User: The target is a VCBS repeat-containing protein from Streptomyces: MTYWGHTGYKKCGTSTAAVDWNRDGRTDEVFVVAPDRTVWHTWKAAGRWVEMPGNGRADEMRGSAETGNPSRRCVIVYVDNASYHYWQNCFYNGRWHDWGVTG

The starting minibinder is: MIRVTREPDGTLRVEVRFEDDDDGLDIRITMPGGRPFRFRYSDDDDARLSIDVLDDDDDDVVYRVRARRRDDRETARVRVPRR

Predicted complex (target, then binder):
Amino acid sequence: MTYWGHTGYKKCGTSTAAVDWNRDGRTDEVFVVAPDRTVWHTWKAAGRWVEMPGNGRADEMRGSAETGNPSRRCVIVYVDNASYHYWQNCFYNGRWHDWGVTG
Amino acid sequence: MIRVTREPDGTLRVEVRFEDDDDGLDIRITMPGGRPFRFRYSDDDDARLSIDVLDDDDDDVVYRVRARRRDDRETARVRVPRR
Repeated sequence: MTYWGHTGYKKCGTSTAAVDWNRDGRTDEVFVVAPDRTVWHTWKAAGRWVEMPGNGRADEMRGSAETGNPSRRCVIVYVDNASYHYWQNCFYNGRWHDWGVTG
Repeated sequence: MIRVTREPDGTLRVEVRFEDDDDGLDIRITMPGGRPFRFRYSDDDDARLSIDVLDDDDDDVVYRVRARRRDDRETARVRVPRR
């Protein structure tokens, strides 16, 4: 699958989270689960797909959540065989803050 | 209080105000694929949000939304437009 000329592979049967952070009708960032269960993202300036920090493993893409002031942007994934199925990785203070259990 | 609205861009806006706290949650959620499904979220202050799908028809989705922060809890059953 390709965004901004950046080509990568998504795990079959999973969703693509194409997120419009700026709410201007344009996708700003895209998140996928790859066939090897790694989680990747890309954006226009990235030039390629990049593995999400923390080297997480997941089975489904569930989407994103955002709060403002201060800005906090999260991606949420689902893990099949785990004590806690929902995990998130959030961007704030200029960096991603690793995968953590959301509930 | 929990207020849930479908934004024009298709996102789900969830506003929570806890009774004993003026601080709450104001969260915009994007669920890919246009299909409603169960969703979990937490913030830095150990607030947690849980969204479950109770019913899903052509026009509307019925969610059960649960939010908690420390000892404060809010729950609502809400019907929102699918689009």

All structures and binding effects here are predictions, so experiments might show otherwise.

What does R28K/M31Q/F37L/R40Q do?

Model: In binder strand 3, Arg28 lies against target Arg23 and pairs backbones with Glu66, while Met31 grazes target Arg62. In strand 4, Phe37 rests on target Arg62, and Arg40 on target Tyr86 and Gly103. The variant is predicted to weaken binding and is dropped. The binder shifts: Lys28 pairs with target Ser64, Gln31's backbone bonds to target Ser15, Leu37 loses steady contact and Gln40 hardly reaches. Disturbed strand pairing may be responsible, but no mutation can be singled out.

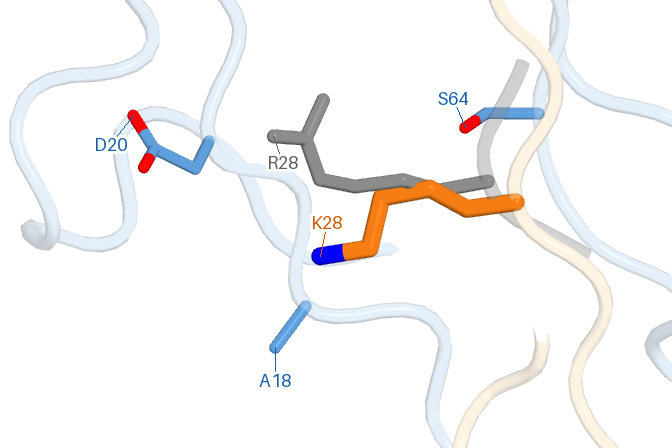
R28K near target Ala18, Asp20 and Ser64, with the old side chain gray, the new one orange and target residues blue. Here and below, any dashes link polar atoms that lie close in one sampled model; the text counts only contacts that most of the models share.

User: What about F39M?

Model: Phe39, in binder strand 4, sits on target Gly63, Ala65 and Ile76. Methionine is predicted to strengthen binding, making this the running best. It contacts target Ala65, Cys74 and Ile76, and its flexibility may help it fit that hydrophobic patch in this design.

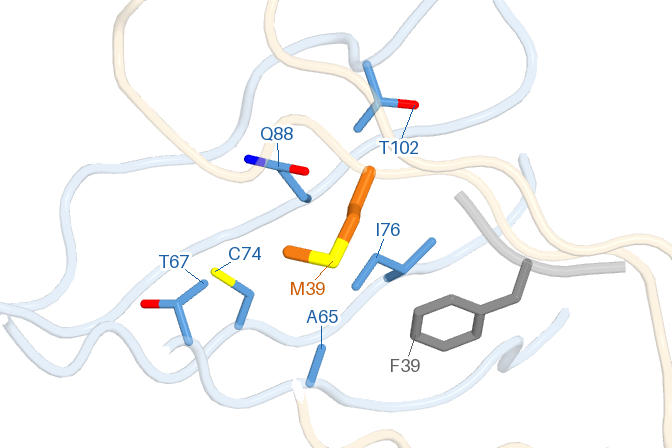
F39M beside target Ala65, Cys74 and Ile76.

User: And F37W/Y41F/D43E/R48E?

Model: Binder Phe37 covers target Arg62, Gly63, Ser64 and Ile76, and loop residue Asp43 forms a salt bridge with target Arg72. Binder Tyr41 skims target Thr67 and Arg72, and binder Arg48 skims target Thr102. These mutations are predicted to weaken binding greatly and are discarded. No reliable bound arrangement emerges. Tryptophan might crowd the interface, but its effect is not isolated.

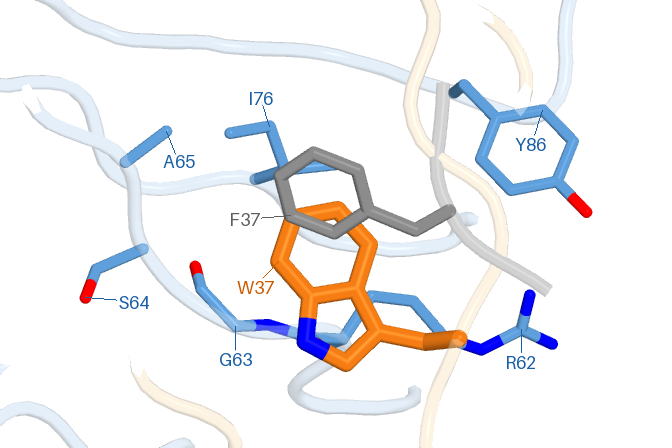
F37W overlaid on the earlier pose, near target Arg62, Gly63 and Ile76.

User: How does R48Y fare?

Model: Arg48, in binder strand 5, only brushes target Thr102. Predicted binding is essentially unchanged, so arginine stays. The tyrosine settles against that threonine, apparently adding little.

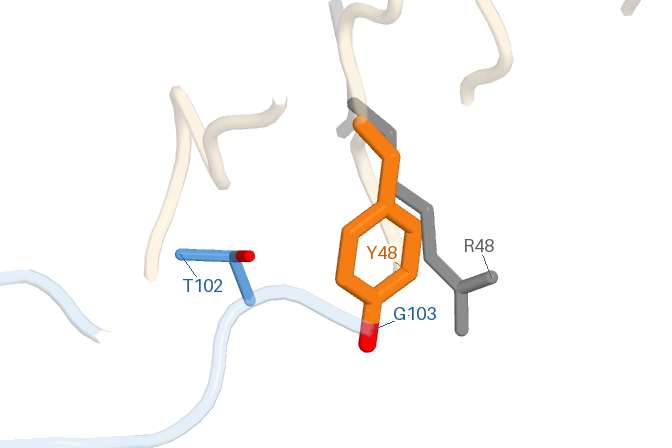
R48Y beside target Thr102 and Gly103.

User: What happens with S42D?

Model: Ser42, in binder strand 4, lightly touches target Arg72. The mutation is predicted to leave binding about the same and is not kept. Aspartate also just grazes that arginine, probably too loosely to benefit from the opposite charge.

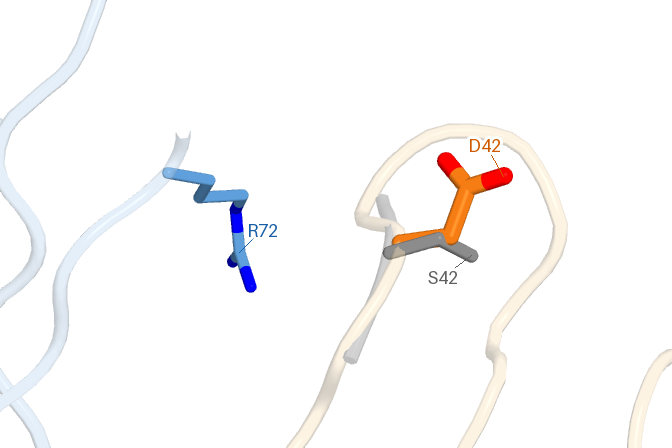
S42D near target Arg72.

User: And R28E/R38V/R40H/S42D?

Model: Binder Arg28 meets target Arg23 and Glu66. Along binder strand 4, Arg38 rests on target Tyr86, Arg40 contacts target Gln88 and Thr102, and Ser42 grazes target Arg72. This combination is predicted to weaken binding sharply, so the running best stands. The binder cannot be placed with confidence. Since S42D alone is neutral, losing the arginines is a plausible cause, though their separate roles are unresolved.

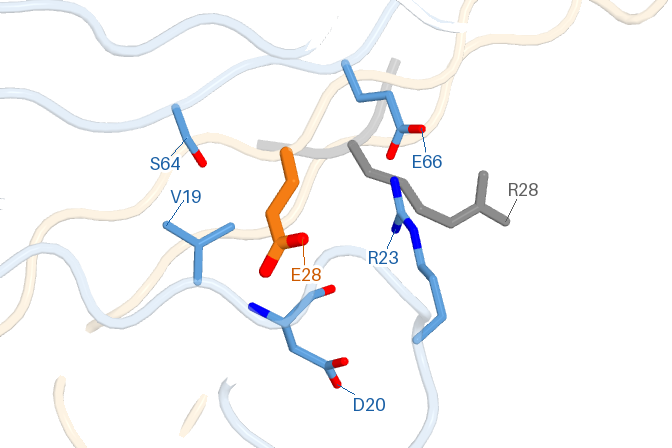
R28E near target Asp20, Arg23 and Glu66.

User: What does D43I change?

Model: Asp43, in a binder loop, makes the salt bridge to target Arg72. Isoleucine is predicted to weaken binding and is rejected. It leans on target Thr67 instead, which probably fails to repay the lost charge pairing.

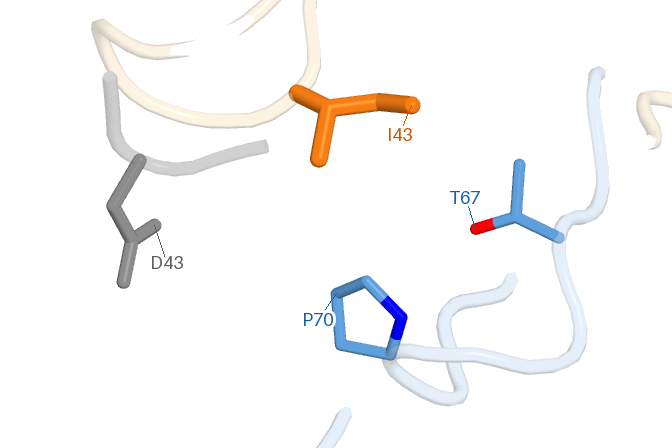
D43I near target Thr67 and Pro70.

User: How about R40N?

Model: Binder Arg40 hydrogen-bonds through its backbone to target Gln88 and lies against Thr102. Little change in binding is predicted, and arginine remains. Asparagine preserves those contacts and adds a backbone bond to target Arg72, suggesting that the positive charge is dispensable.

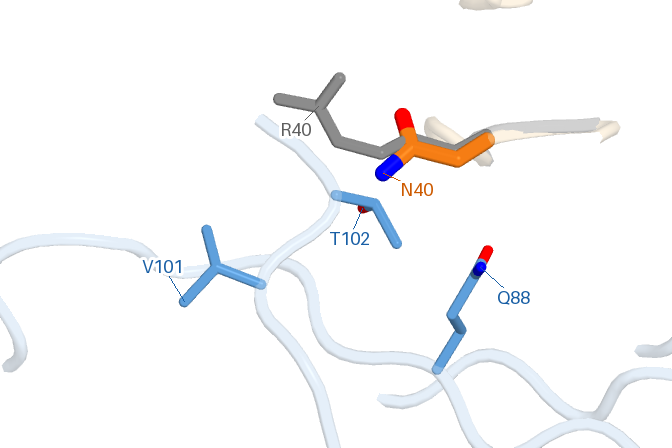
R40N beside target Gln88, Val101 and Thr102.

User: What about I29F?

Model: Ile29, in binder strand 3, rests on target Ala65. The variant is predicted to weaken binding and is set aside. Phenylalanine meets the same alanine, so the contacts offer no explanation, though the ring may be too bulky.

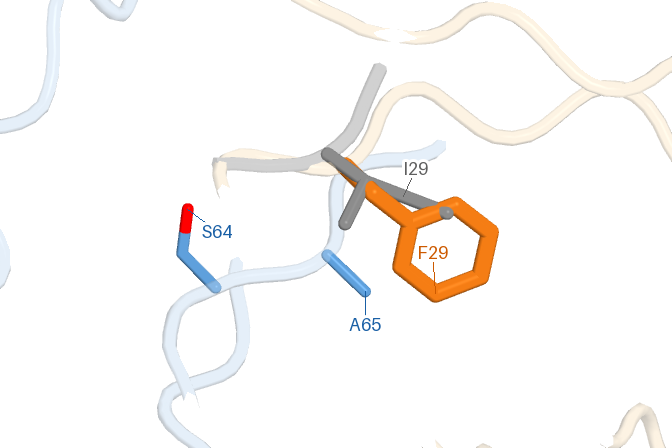
I29F beside target Ser64 and Ala65.

User: And I29V?

Model: This replaces the same binder isoleucine over target Ala65. Valine is predicted to strengthen binding and joins F39M in the running best. It only brushes target Ser64 and Ala65. Together with the phenylalanine result, this suggests that a smaller side chain lets the paired strands sit more comfortably.

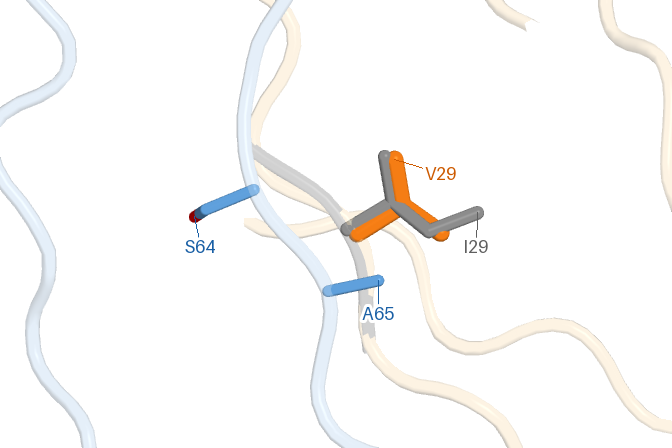
I29V beside target Ser64 and Ala65.

User: What does R3K do?

Model: Arg3, in binder strand 1, has no lasting contact with the target. Predicted binding holds level, and the mutation is not adopted. Lysine makes no steady contact either and keeps the charge, which probably explains the indifference.

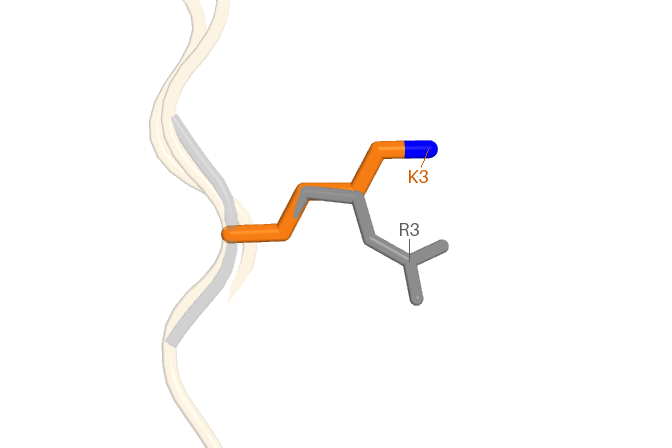
R3K, with no target residue close enough to draw.

User: How does E7V fare?

Model: Glu7, also in binder strand 1, just reaches target Arg23. The swap is predicted to weaken binding, so glutamate stays. Valine has no stable target contact, and binder Pro32 loses its contact with target Thr16. A loose attraction between opposite charges may have been useful.

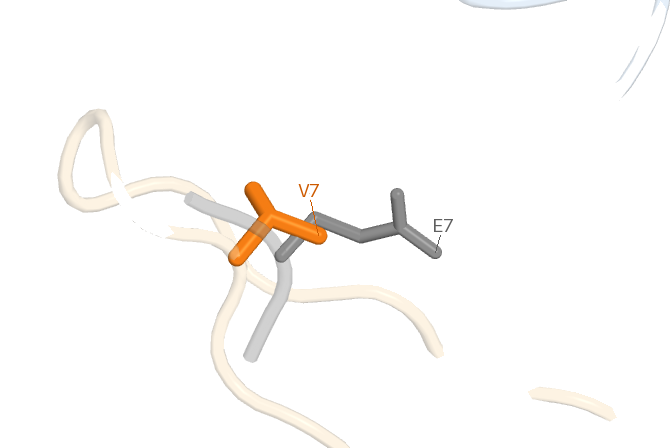
E7V, with no target residue within drawing range.

User: What about P36S?

Model: Pro36, in a binder loop, hydrogen-bonds through its backbone to target Arg62. Binding is predicted to stay much the same, leaving the running best unchanged. Serine keeps that bond and adds hydrogen bonds to target Arg62 and Tyr86, but binder Arg35 loses its salt bridge with target Glu60. The gains and losses may cancel.

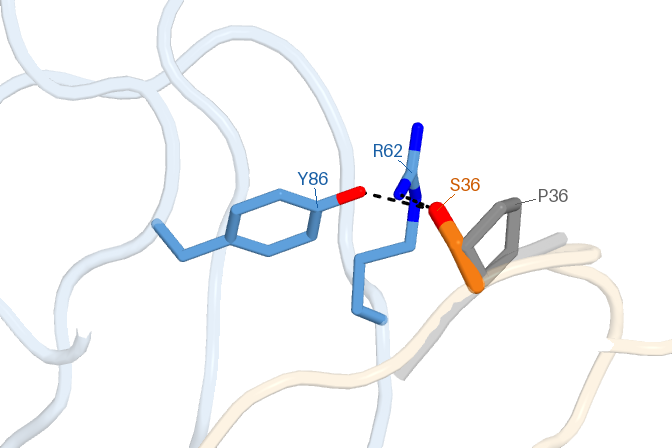
P36S beside target Arg62 and Tyr86.

User: And E7D?

Model: Binder Glu7 again starts in glancing contact with target Arg23. Aspartate is predicted to weaken binding and is not retained. It keeps the charge but makes no steady contact. Since valine also falls short, glutamate's reach may matter.

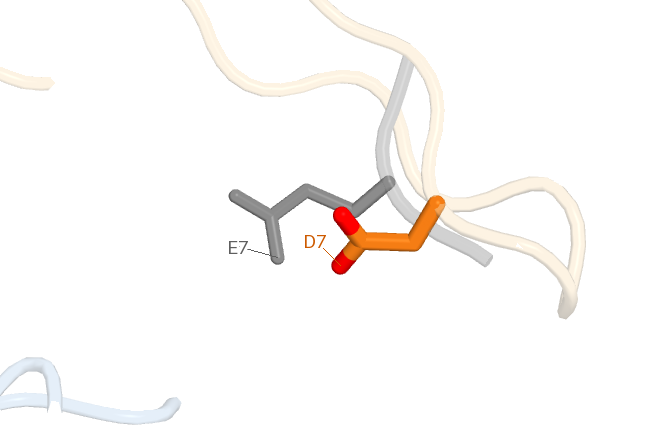
E7D, with no target residue near enough to show.

User: What happens with P32T/G33F/P36S/M39F?

Model: In the binder loop, Pro32 lies on target Ser15, Thr16 and Ala17, Gly33 grazes target Ser15, and Pro36 bonds to target Arg62. Binder Met39 covers target Ala65, Cys74 and Ile76. Together the mutations are predicted to strengthen binding, and all enter the running best.

Thr32 hydrogen-bonds to target Ser15 and the Met61 backbone, and pairs backbones with target Arg62. Phe33 finds no steady partner, Ser36 bonds to target Arg62 and Tyr86, and the restored Phe39 contacts target Ala65, Thr67, Cys74 and Gln88. Replacing proline supplies a backbone NH, and here a hydroxyl too, which may allow this richer network. No mutation earns the credit alone: P36S by itself is neutral, and methionine outperforms phenylalanine in the starting design.

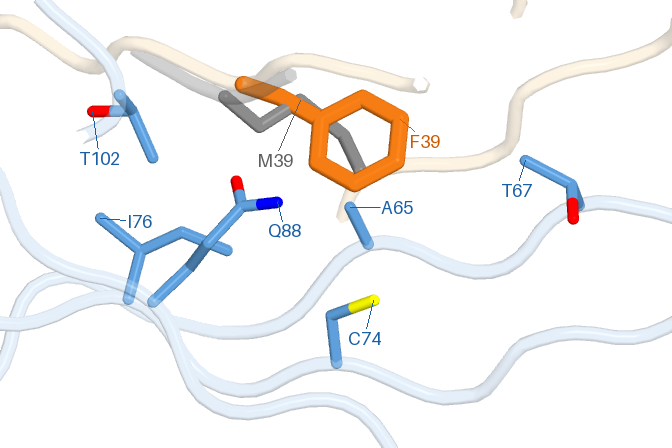
M39F beside target Ala65, Thr67, Cys74 and Gln88.

User: How about R40I?

Model: Binder Arg40 still bonds through its backbone to target Gln88 and rests on Thr102. Isoleucine is predicted to weaken binding greatly and is discarded. It retains those contacts, but binder Leu25, Arg35 and Tyr41 lose theirs with target Thr67, Glu60 and Pro70, respectively. Since asparagine is tolerated, a branched, nonpolar side chain here may unsettle the wider interface.

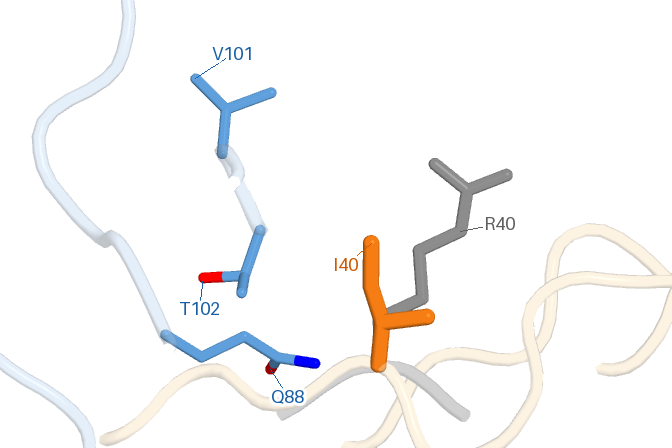
R40I beside target Gln88, Val101 and Thr102.

User: Which design is best overall?

Model: The one carrying I29V/P32T/G33F/P36S, which is predicted to bind far more strongly than the start, with a confidently modelled interface: MIRVTREPDGTLRVEVRFEDDDDGLDIRVTMTFGRSFRFRYSDDDDARLSIDVLDDDDDDVVYRVRARRRDDRETARVRVPRR

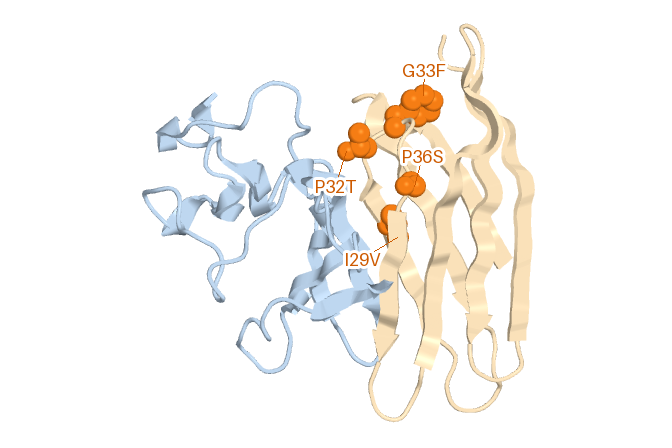
The final complex, with the target pale blue, the binder pale orange and side chains that differ from the start as orange spheres.

User: What does this target want from a binder?

Model: The predictions favor backbone pairing of binder residues 28, 30 and 32 with target Glu66, Ser64 and Arg62. Alongside, they favor a small valine at binder position 29 and larger hydrophobic side chains over target Ala65, Cys74 and Ile76: phenylalanine at 37, and phenylalanine or methionine at 39, depending on context.

Around that core, they favor polar binder residues: Thr32 and Ser36 as part of a jointly changed loop, glutamate at 7, arginine or asparagine at 40, and Asp43 facing target Arg72. Binder Arg35 pairs with target Glu60, and binder Arg38 rests on target Tyr86.

They disfavor a bulky ring at 29, isoleucine at 40 or 43, shorter side chains at 7, and replacing several interface arginines at once.